User: The target is holo-[acyl-carrier-protein] synthase from Alphaproteobacteria, and the binder is a nanobody, with both chains numbered sequentially.

Target: MILGIGTDIVNIDRIGKIYNKFPHRFAHRILSTQEEVIYGQFQNNEQKIRYLAKRFAAKEAFVKALGIGMGDISFRDISILNDARGKPYIKFAKTIEFNMELSISDEHDYAVAFVVLWA

Starting binder: QVQLVESGGGLVQAGGSLRLSCAASGIKFILSEFAWYRQDPGKQRALVARINLFNIDSYDDSVKGRFTISRDNAKNTVHLQMNSLKPEDTAVYYCNAKLHGSEEQYWGQGTQVTVSS

This is the structural model for those sequences.
Amino acid sequence: MILGIGTDIVNIDRIGKIYNKFPHRFAHRILSTQEEVIYGQFQNNEQKIRYLAKRFAAKEAFVKALGIGMGDISFRDISILNDARGKPYIKFAKTIEFNMELSISDEHDYAVAFVVLWA
Amino acid sequence: QVQLVESGGGLVQAGGSLRLSCAASGIKFILSEFAWYRQDPGKQRALVARINLFNIDSYDDSVKGRFTISRDNAKNTVHLQMNSLKPEDTAVYYCNAKLHGSEEQYWGQGTQVTVSS
């Protein structure tokens, strides 16, 4: 049974413009501590910008799936990580007793994410 | 047949703590949203705290940092931990439940909380 669904599309150029103005502050607001470790390993700005765009889209999609208008959720409390096979997954600070599935895709101009919460 | 039974109210001095409990039956607990409301004499019930089925909680500004709502899906109970109580927290506290995706709400009978100076 599907309990929640969320989607988000992010323009990568727009993320790039924000990154160029506030490169450390923007990343700190978006990324969890665990994600900041991975982010710090990227060597160039294009990799950093694309990582941020995908995480922003995934976290927006996750928040939409949880329901708009409920509580204050910090993106820093959400980690978008990859398993051994490279599949993205959500790690969240609060316990959710339901299943969560995440898909992320990107092109030159856009990143898109989908989240399904189901039982 | 939905029943919500509040407990844990009482008299406490300012600065003290109380833990309210709400035992729920006759509702699909894990698919439900819960809230605590309080009612001052002569006023309407006001929202205090809310928790949805995804364990996302939110609070009225007057209680943020002092009160914590929680749910125990295994025991079908909802709790309100009330710390740093003030005389203005004195009220009848009501448990509220709503099945996810439904507009129908259920109410308990209420439990009195009295905070003395």
């Amino acid at each position: 049974m599907i309990l929640g669904i969320g989607t988000d599309i992010v323009n990568i150029d727009r993320i790039g413009k924000i990154y160029n103005k506030f490169p450390h502050r923007f990343a700190h607001r978006i990324l969890s501590t665990q994600e900041e470790v991975i982010y710090g390993q990227f060597q160039n700005n294009e990799q950093k910008i694309r990582y941020l765009a995908k995480r922003f889209a995934a976290k927006e999609a996750f928040v939409k799936a949880l329901g708009i208008g409920m509580g204050d959720i910090s993106f820093r409390d959400i980690s978008i990580l990859n398993d051994a096979r490279g599949k993205p997954y959500i790690k969240f600070a609060k316990t959710i007793e339901f299943n969560m599935e995440l898909s992320i895709s990107d092109e030159h101009d856009y990143a898109v994410a989908f989240v399904v919460l189901w039982a | 047949q939905v029943q919500l039974v509040e407990s844990g109210g009482g008299l406490v001095q300012a600065g003290g703590s109380l833990r309210l409990s709400c035992a729920a039956s006759g509702i699909k607990f894990i698919l439900s949203e819960f809230a605590w409301y309080r009612q001052d004499p002569g006023k309407q019930r006001a929202l205090v705290a809310r928790i949805n089925l995804f364990n996302i909680d939110s609070y009225d500004d007057s209680v943020k940092g002092r009160f914590t709502i929680s749910r125990d899906n295994a025991k079908n109970t909802v709790h309100l931990q009330m710390n740093s109580l003030k005389p203005e927290d004195t009220a009848v506290y009501y448990c509220n439940a709503k099945l996810h995706g439904s507009e129908e709400q259920y109410w308990g009978q209420g439990t009195q909380v009295t905070v003395s100076s």

Advisor: All structures and effects here come from computation, not from experiment.

User: The first round mutates the binder's isoleucine 51 to methionine, in CDR2. Ile51 has no steady contact with the target. How does this change affinity?

Advisor: It probably lowers it. The variant cannot be placed reliably on the target. The contacts don't explain why, though Ile51 may support the loop's shape.

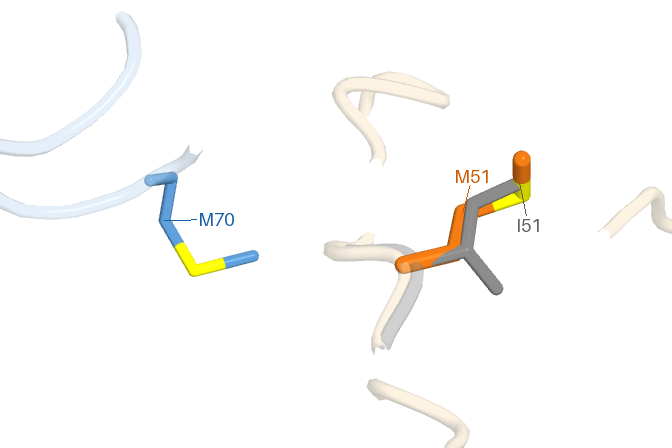
Isoleucine 51 to methionine, overlaid on the earlier pose near target Met70, with the old side chain gray, the new one orange and target residues blue. Dashes in these pictures mark polar contacts in a single prediction; only those that persist from model to model count as bonds in the text.

User: Leu53 in CDR2 rests against the target's Leu3 and Phe98. Does leucine 53 to glutamine give a better binder than the best design so far?

Advisor: No, it is predicted to be poorer. No clear binding mode emerges, and a polar amide likely suits those greasy neighbors badly.

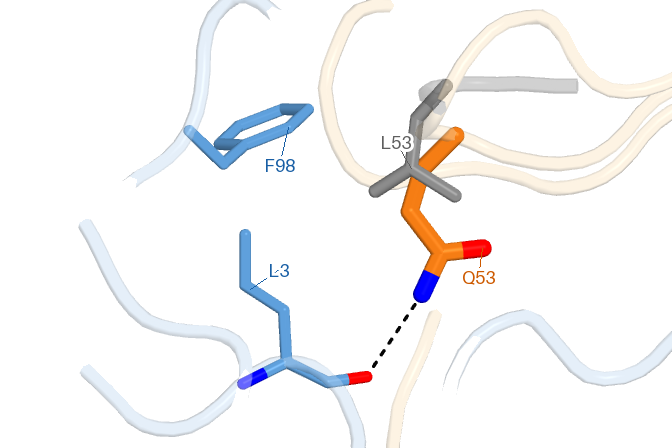
Leucine 53 to glutamine, with target Leu3 and Phe98.

User: Ile56, also in CDR2, lies against the target's Leu66, Ile73 and Phe92. Does isoleucine 56 to valine damage the interface?

Advisor: Yes, predicted binding suffers, and the placement becomes uncertain. Valine is a carbon shorter and may underfill this hydrophobic patch.

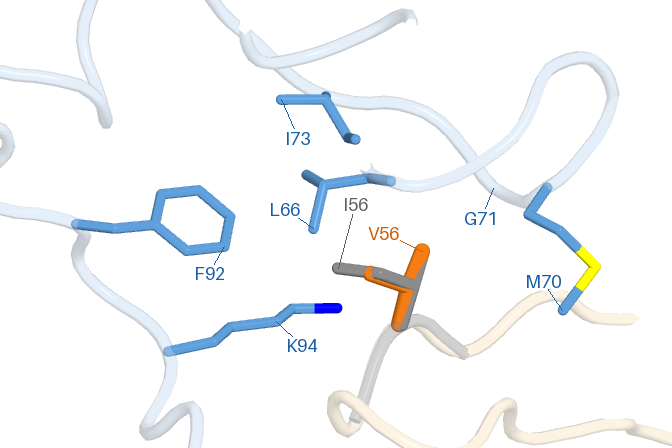
Isoleucine 56 to valine, overlaid on the earlier pose near target Leu66, Ile73 and Phe92.

User: In CDR1, Leu31 touches the target's Met1 and Phe98. Might leucine 31 to phenylalanine bind more poorly?

Advisor: No, it is expected to bind better. Phe31 keeps those partners and also reaches the target's Leu3 and Ala119, so the larger ring likely covers more nonpolar strand surface. The mutation is carried forward.

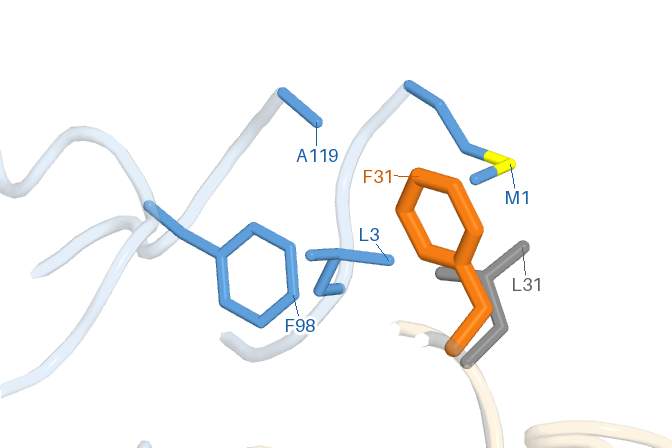
Leucine 31 to phenylalanine, with target Met1, Leu3, Phe98 and Ala119.

User: Phe54 in CDR2 nestles among the target's Leu3, Leu66, Phe98 and Leu117. What does phenylalanine 54 to methionine do to affinity?

Advisor: It sharply reduces predicted affinity, leaving no dependable pose. Methionine is hydrophobic, but its flexible chain probably cannot fill the space as a flat ring does.

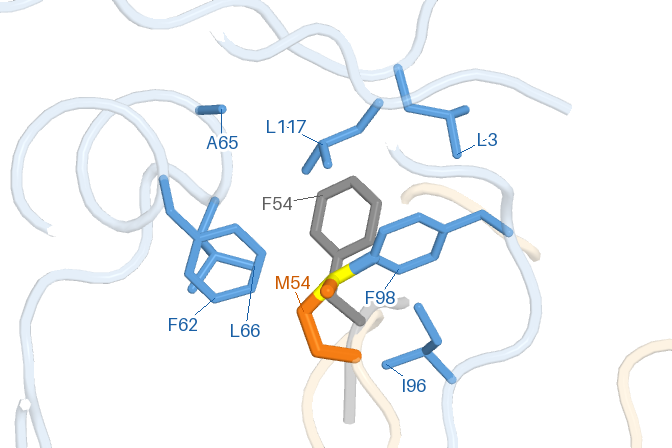
Phenylalanine 54 to methionine, with target Leu3, Leu66, Phe98 and Leu117.

User: Ile30 in CDR1 only grazes the target's Glu97 and Phe98. Does isoleucine 30 to lysine make the binder stickier?

Advisor: Yes, it is predicted to be stickier. Lys30 lies along both residues and hydrogen-bonds to the Glu97 backbone. Its long chain and polar tip seem to suit this target loop. Elsewhere, binder Phe54 gains contact with target Ile96, while binder Asn52 loses a hydrogen bond to the target's Leu66 backbone. Lys30 joins Phe31 in the best design so far.

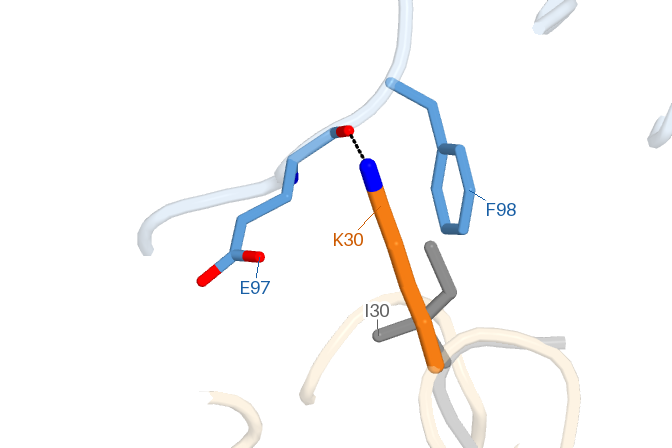
Isoleucine 30 to lysine, with target Glu97 and Phe98.

User: In that design, Asn55 of CDR2 just brushes the target's Lys94 and Thr95. How does asparagine 55 to leucine change affinity?

Advisor: It probably lowers it. Leu55 forms a backbone hydrogen bond with Lys94, and His100 in the binder's CDR3 settles against target Leu3, but Lys30 loses its bond to Glu97. That loss may contribute, as may putting a greasy side chain beside polar residues.

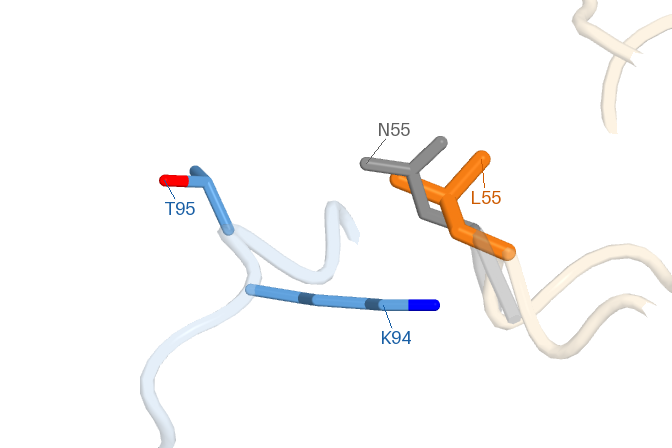
Asparagine 55 to leucine, with target Lys94 and Thr95.

User: The binder's Phe54 now touches target Leu3, Leu66, Ile96, Phe98 and Leu117. Does phenylalanine 54 to threonine give a better binder?

Advisor: No, a far poorer one is predicted, with no settled position on the target. Threonine is probably too small and polar for this pocket.

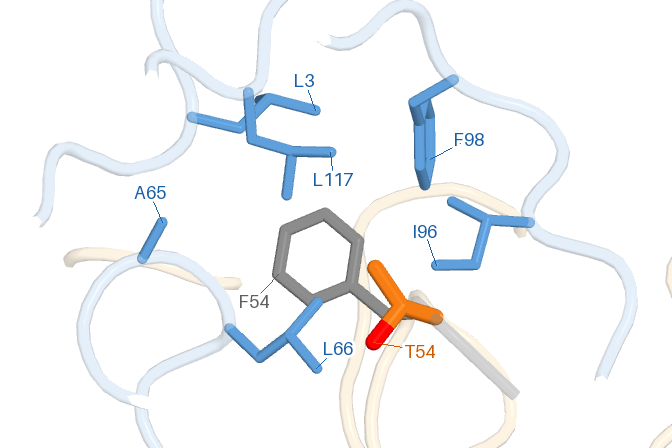
Phenylalanine 54 to threonine, with target Leu3, Leu66, Ile96, Phe98 and Leu117.

User: Glu33 in CDR1 makes no lasting contact with the target. Does glutamate 33 to aspartate damage the interface?

Advisor: No, predicted binding holds about level. Asp33 keeps the charge and likewise stays clear of the target. Binder Asn52 regains its bond to the Leu66 backbone without evident benefit, and Glu33 stays.

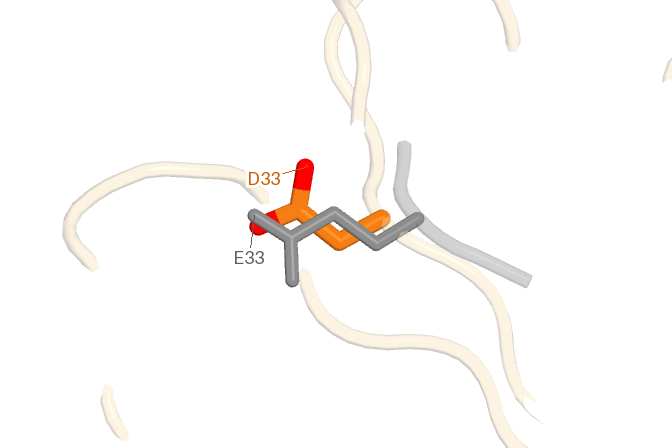
Glutamate 33 to aspartate, with no target residue close enough to be drawn.

User: Might phenylalanine 54 to arginine, replacing the ring between the target's leucines and Phe98, bind more poorly?

Advisor: Yes, much poorer binding is expected, and the model finds no convincing fit. Burying a charge among nonpolar side chains is likely costly.

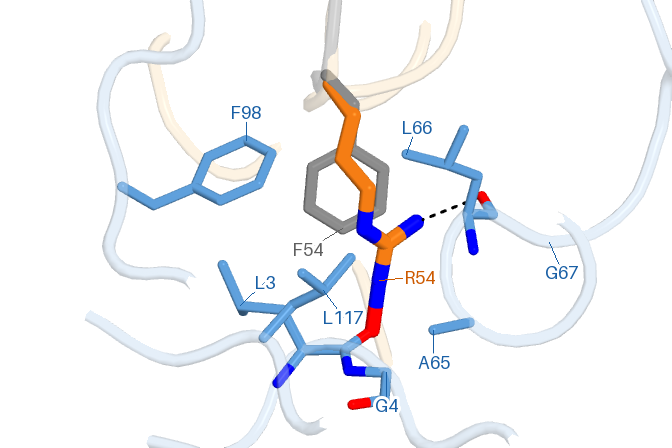
Phenylalanine 54 to arginine, with target Leu3, Leu66, Phe98 and Leu117.

User: What does phenylalanine 54 to glycine, in that same hydrophobic pocket, do to affinity?

Advisor: It greatly reduces predicted affinity, and the complex is poorly defined. Removing the side chain presumably empties the pocket and may loosen the loop.

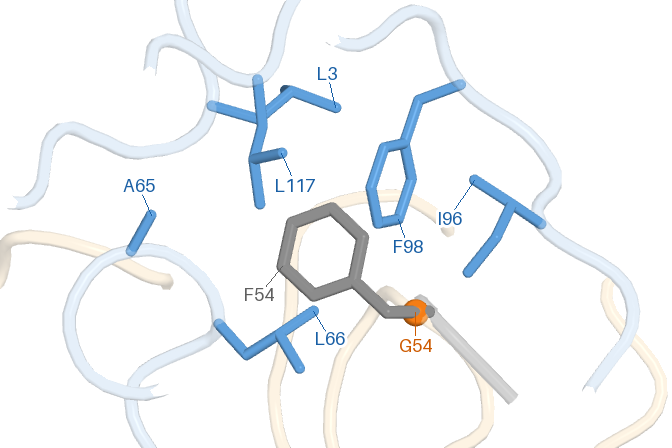
Phenylalanine 54 to glycine, with target Leu3, Leu66, Ile96, Phe98 and Leu117.

User: Asn52 in CDR2 lightly touches the target's Leu66 and Ile68. Does asparagine 52 to tyrosine make the binder stickier?

Advisor: No, it is predicted to be far less sticky, with no trustworthy pose. There may be too little room here for a bulky ring.

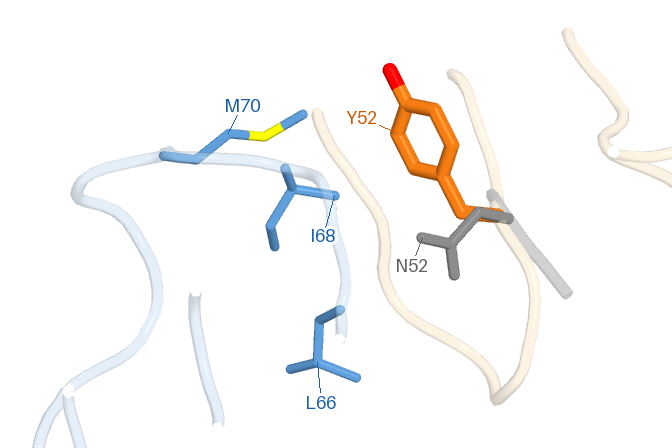
Asparagine 52 to tyrosine, overlaid on the earlier pose near target Leu66, Ile68 and Met70.

User: The binder's Ile56 currently sits against target Leu66, Ile68, Ile73 and Phe92. How does isoleucine 56 to arginine change affinity?

Advisor: It probably lowers it a great deal, and the docking is unresolved. Arginine brings length and charge to an oily patch. Together with the valine result, this suggests that both size and hydrophobicity matter.

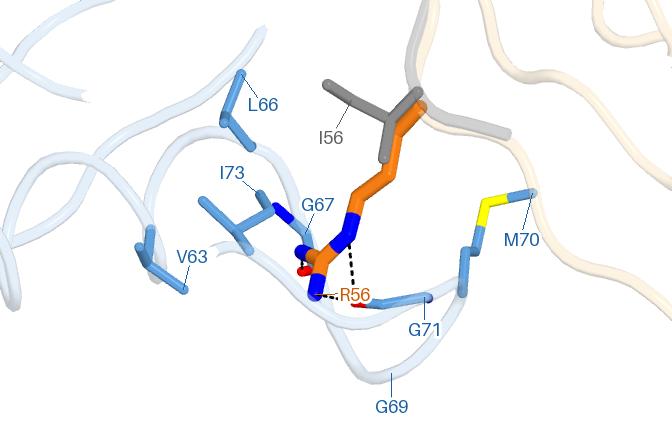
Isoleucine 56 to arginine, with target Val63, Leu66, Met70 and Ile73.

User: The binder's Leu53 still contacts target Leu3 and Phe98. Does leucine 53 to phenylalanine give a better binder?

Advisor: No, it is predicted to be much poorer and lacks a reliable placement. Hydrophobicity alone seems insufficient, and the ring may crowd a spot that fits leucine.

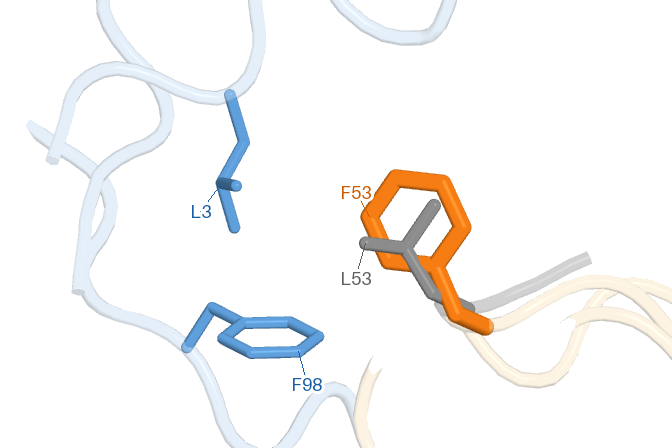
Leucine 53 to phenylalanine, with target Leu3 and Phe98.

User: Does phenylalanine 54 to tryptophan, among the target's Leu3, Leu66, Ile96, Phe98 and Leu117, damage the interface?

Advisor: Yes, predicted binding suffers, though less than with the nonaromatic replacements. Trp54 keeps those contacts and adds a hydrogen bond to the Leu66 backbone, but binder Leu53 loses touch with Leu3. The larger ring may displace its neighbor.

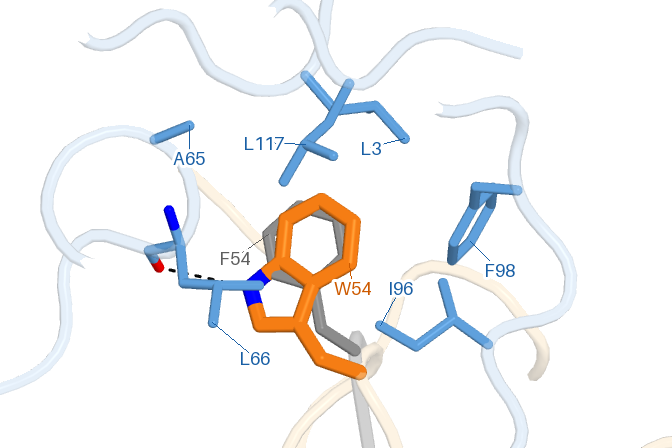
Phenylalanine 54 to tryptophan, with target Leu3, Leu66, Ile96, Phe98 and Leu117.

User: Might phenylalanine 54 to tyrosine, amid those same target residues, bind more poorly?

Advisor: Yes, poorer binding is expected. Tyr54 loses Leu3 while keeping the rest. The ring seems to preserve much of the fit, but its hydroxyl is probably awkward in a nonpolar pocket.

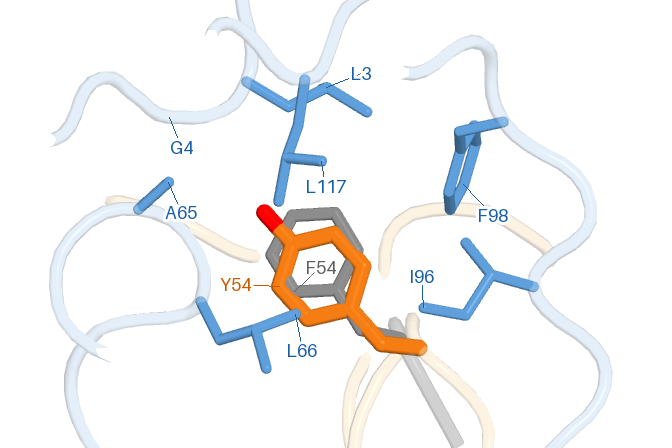
Phenylalanine 54 to tyrosine, with target Leu3, Leu66, Ile96, Phe98 and Leu117.

User: The binder's Asn52 still skims target Leu66 and Ile68. What does asparagine 52 to threonine do to affinity?

Advisor: It raises predicted affinity. Thr52 only brushes Ile68, so the contacts don't explain the gain. A compact, branched side chain may steady CDR2. The mutation is kept alongside Lys30 and Phe31.

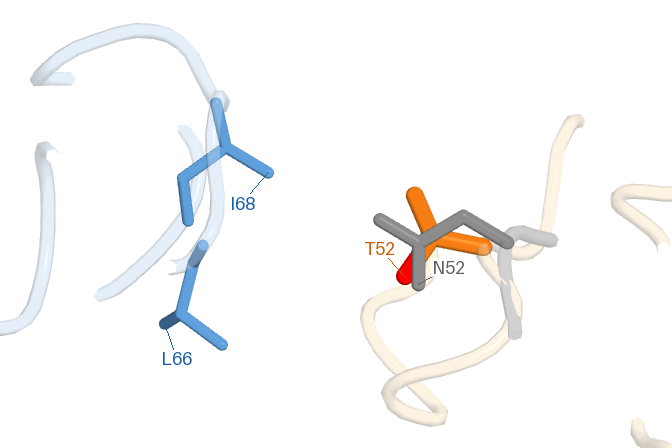
Asparagine 52 to threonine, with target Leu66 and Ile68.

User: With Thr52 in place, the binder's Leu53 again lies against target Leu3 and Phe98. Does leucine 53 to phenylalanine make this version stickier?

Advisor: No, it is predicted to be far less sticky. Phe53 touches the same residues, but binder Phe54 loses target Ile96, and binder His100 loses its hydrogen bond to the Leu3 backbone. The extra bulk likely disturbs the surrounding fit.

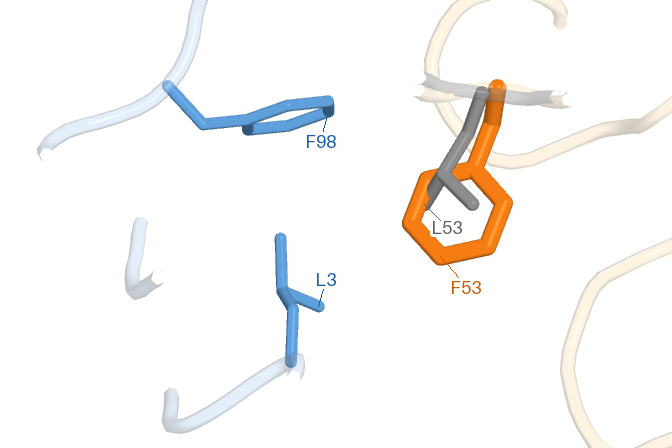
Leucine 53 to phenylalanine in the Thr52 design, with target Leu3 and Phe98.

User: Which design is best overall?

Advisor: It combines isoleucine 30 to lysine, leucine 31 to phenylalanine and asparagine 52 to threonine. It is predicted to bind far better than the starting design, with moderate confidence in the modelled interface.

Final binder: QVQLVESGGGLVQAGGSLRLSCAASGIKFKFSEFAWYRQDPGKQRALVARITLFNIDSYDDSVKGRFTISRDNAKNTVHLQMNSLKPEDTAVYYCNAKLHGSEEQYWGQGTQVTVSS

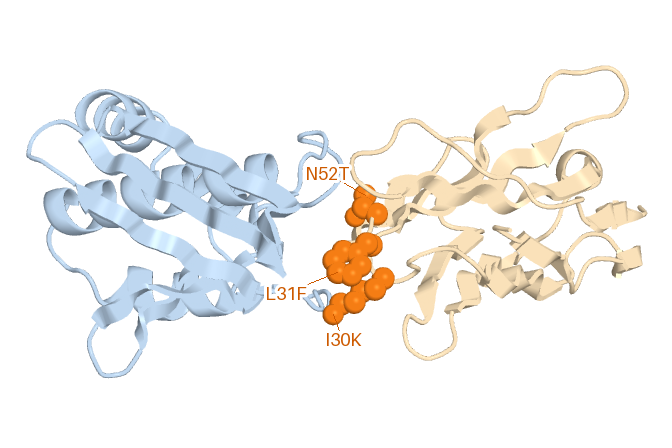
The whole final complex, with the target pale blue, the binder pale orange and the side chains that differ from the start as orange spheres.

User: What does this target want from a binder?

Advisor: The predictions favor closely fitted hydrophobic side chains. Binder Phe54 fills the pocket formed by target Leu3, Leu66, Ile96, Phe98 and Leu117, and it outperforms every replacement tried. Beside it, the binder does best with leucine at 53 against Leu3 and Phe98, isoleucine at 56 against the patch around Ile73 and Phe92, and phenylalanine at 31 reaching Met1, Leu3, Phe98 and Ala119.

Around this core, they favor lysine at 30, bonded to the target's Glu97 backbone, and a compact threonine at 52. In the final model, binder Asn55 and His100 hydrogen-bond to the backbones of target Thr95 and Leu3, and binder Asp57 forms a salt bridge with target Lys94, though positions 57 and 100 are untested.

The predictions argue against polar or charged replacements at binder positions 53, 54 and 56, smaller side chains at 54 or 56, rings at 52 or 53, a larger ring at 54, leucine at 55 and methionine at 51.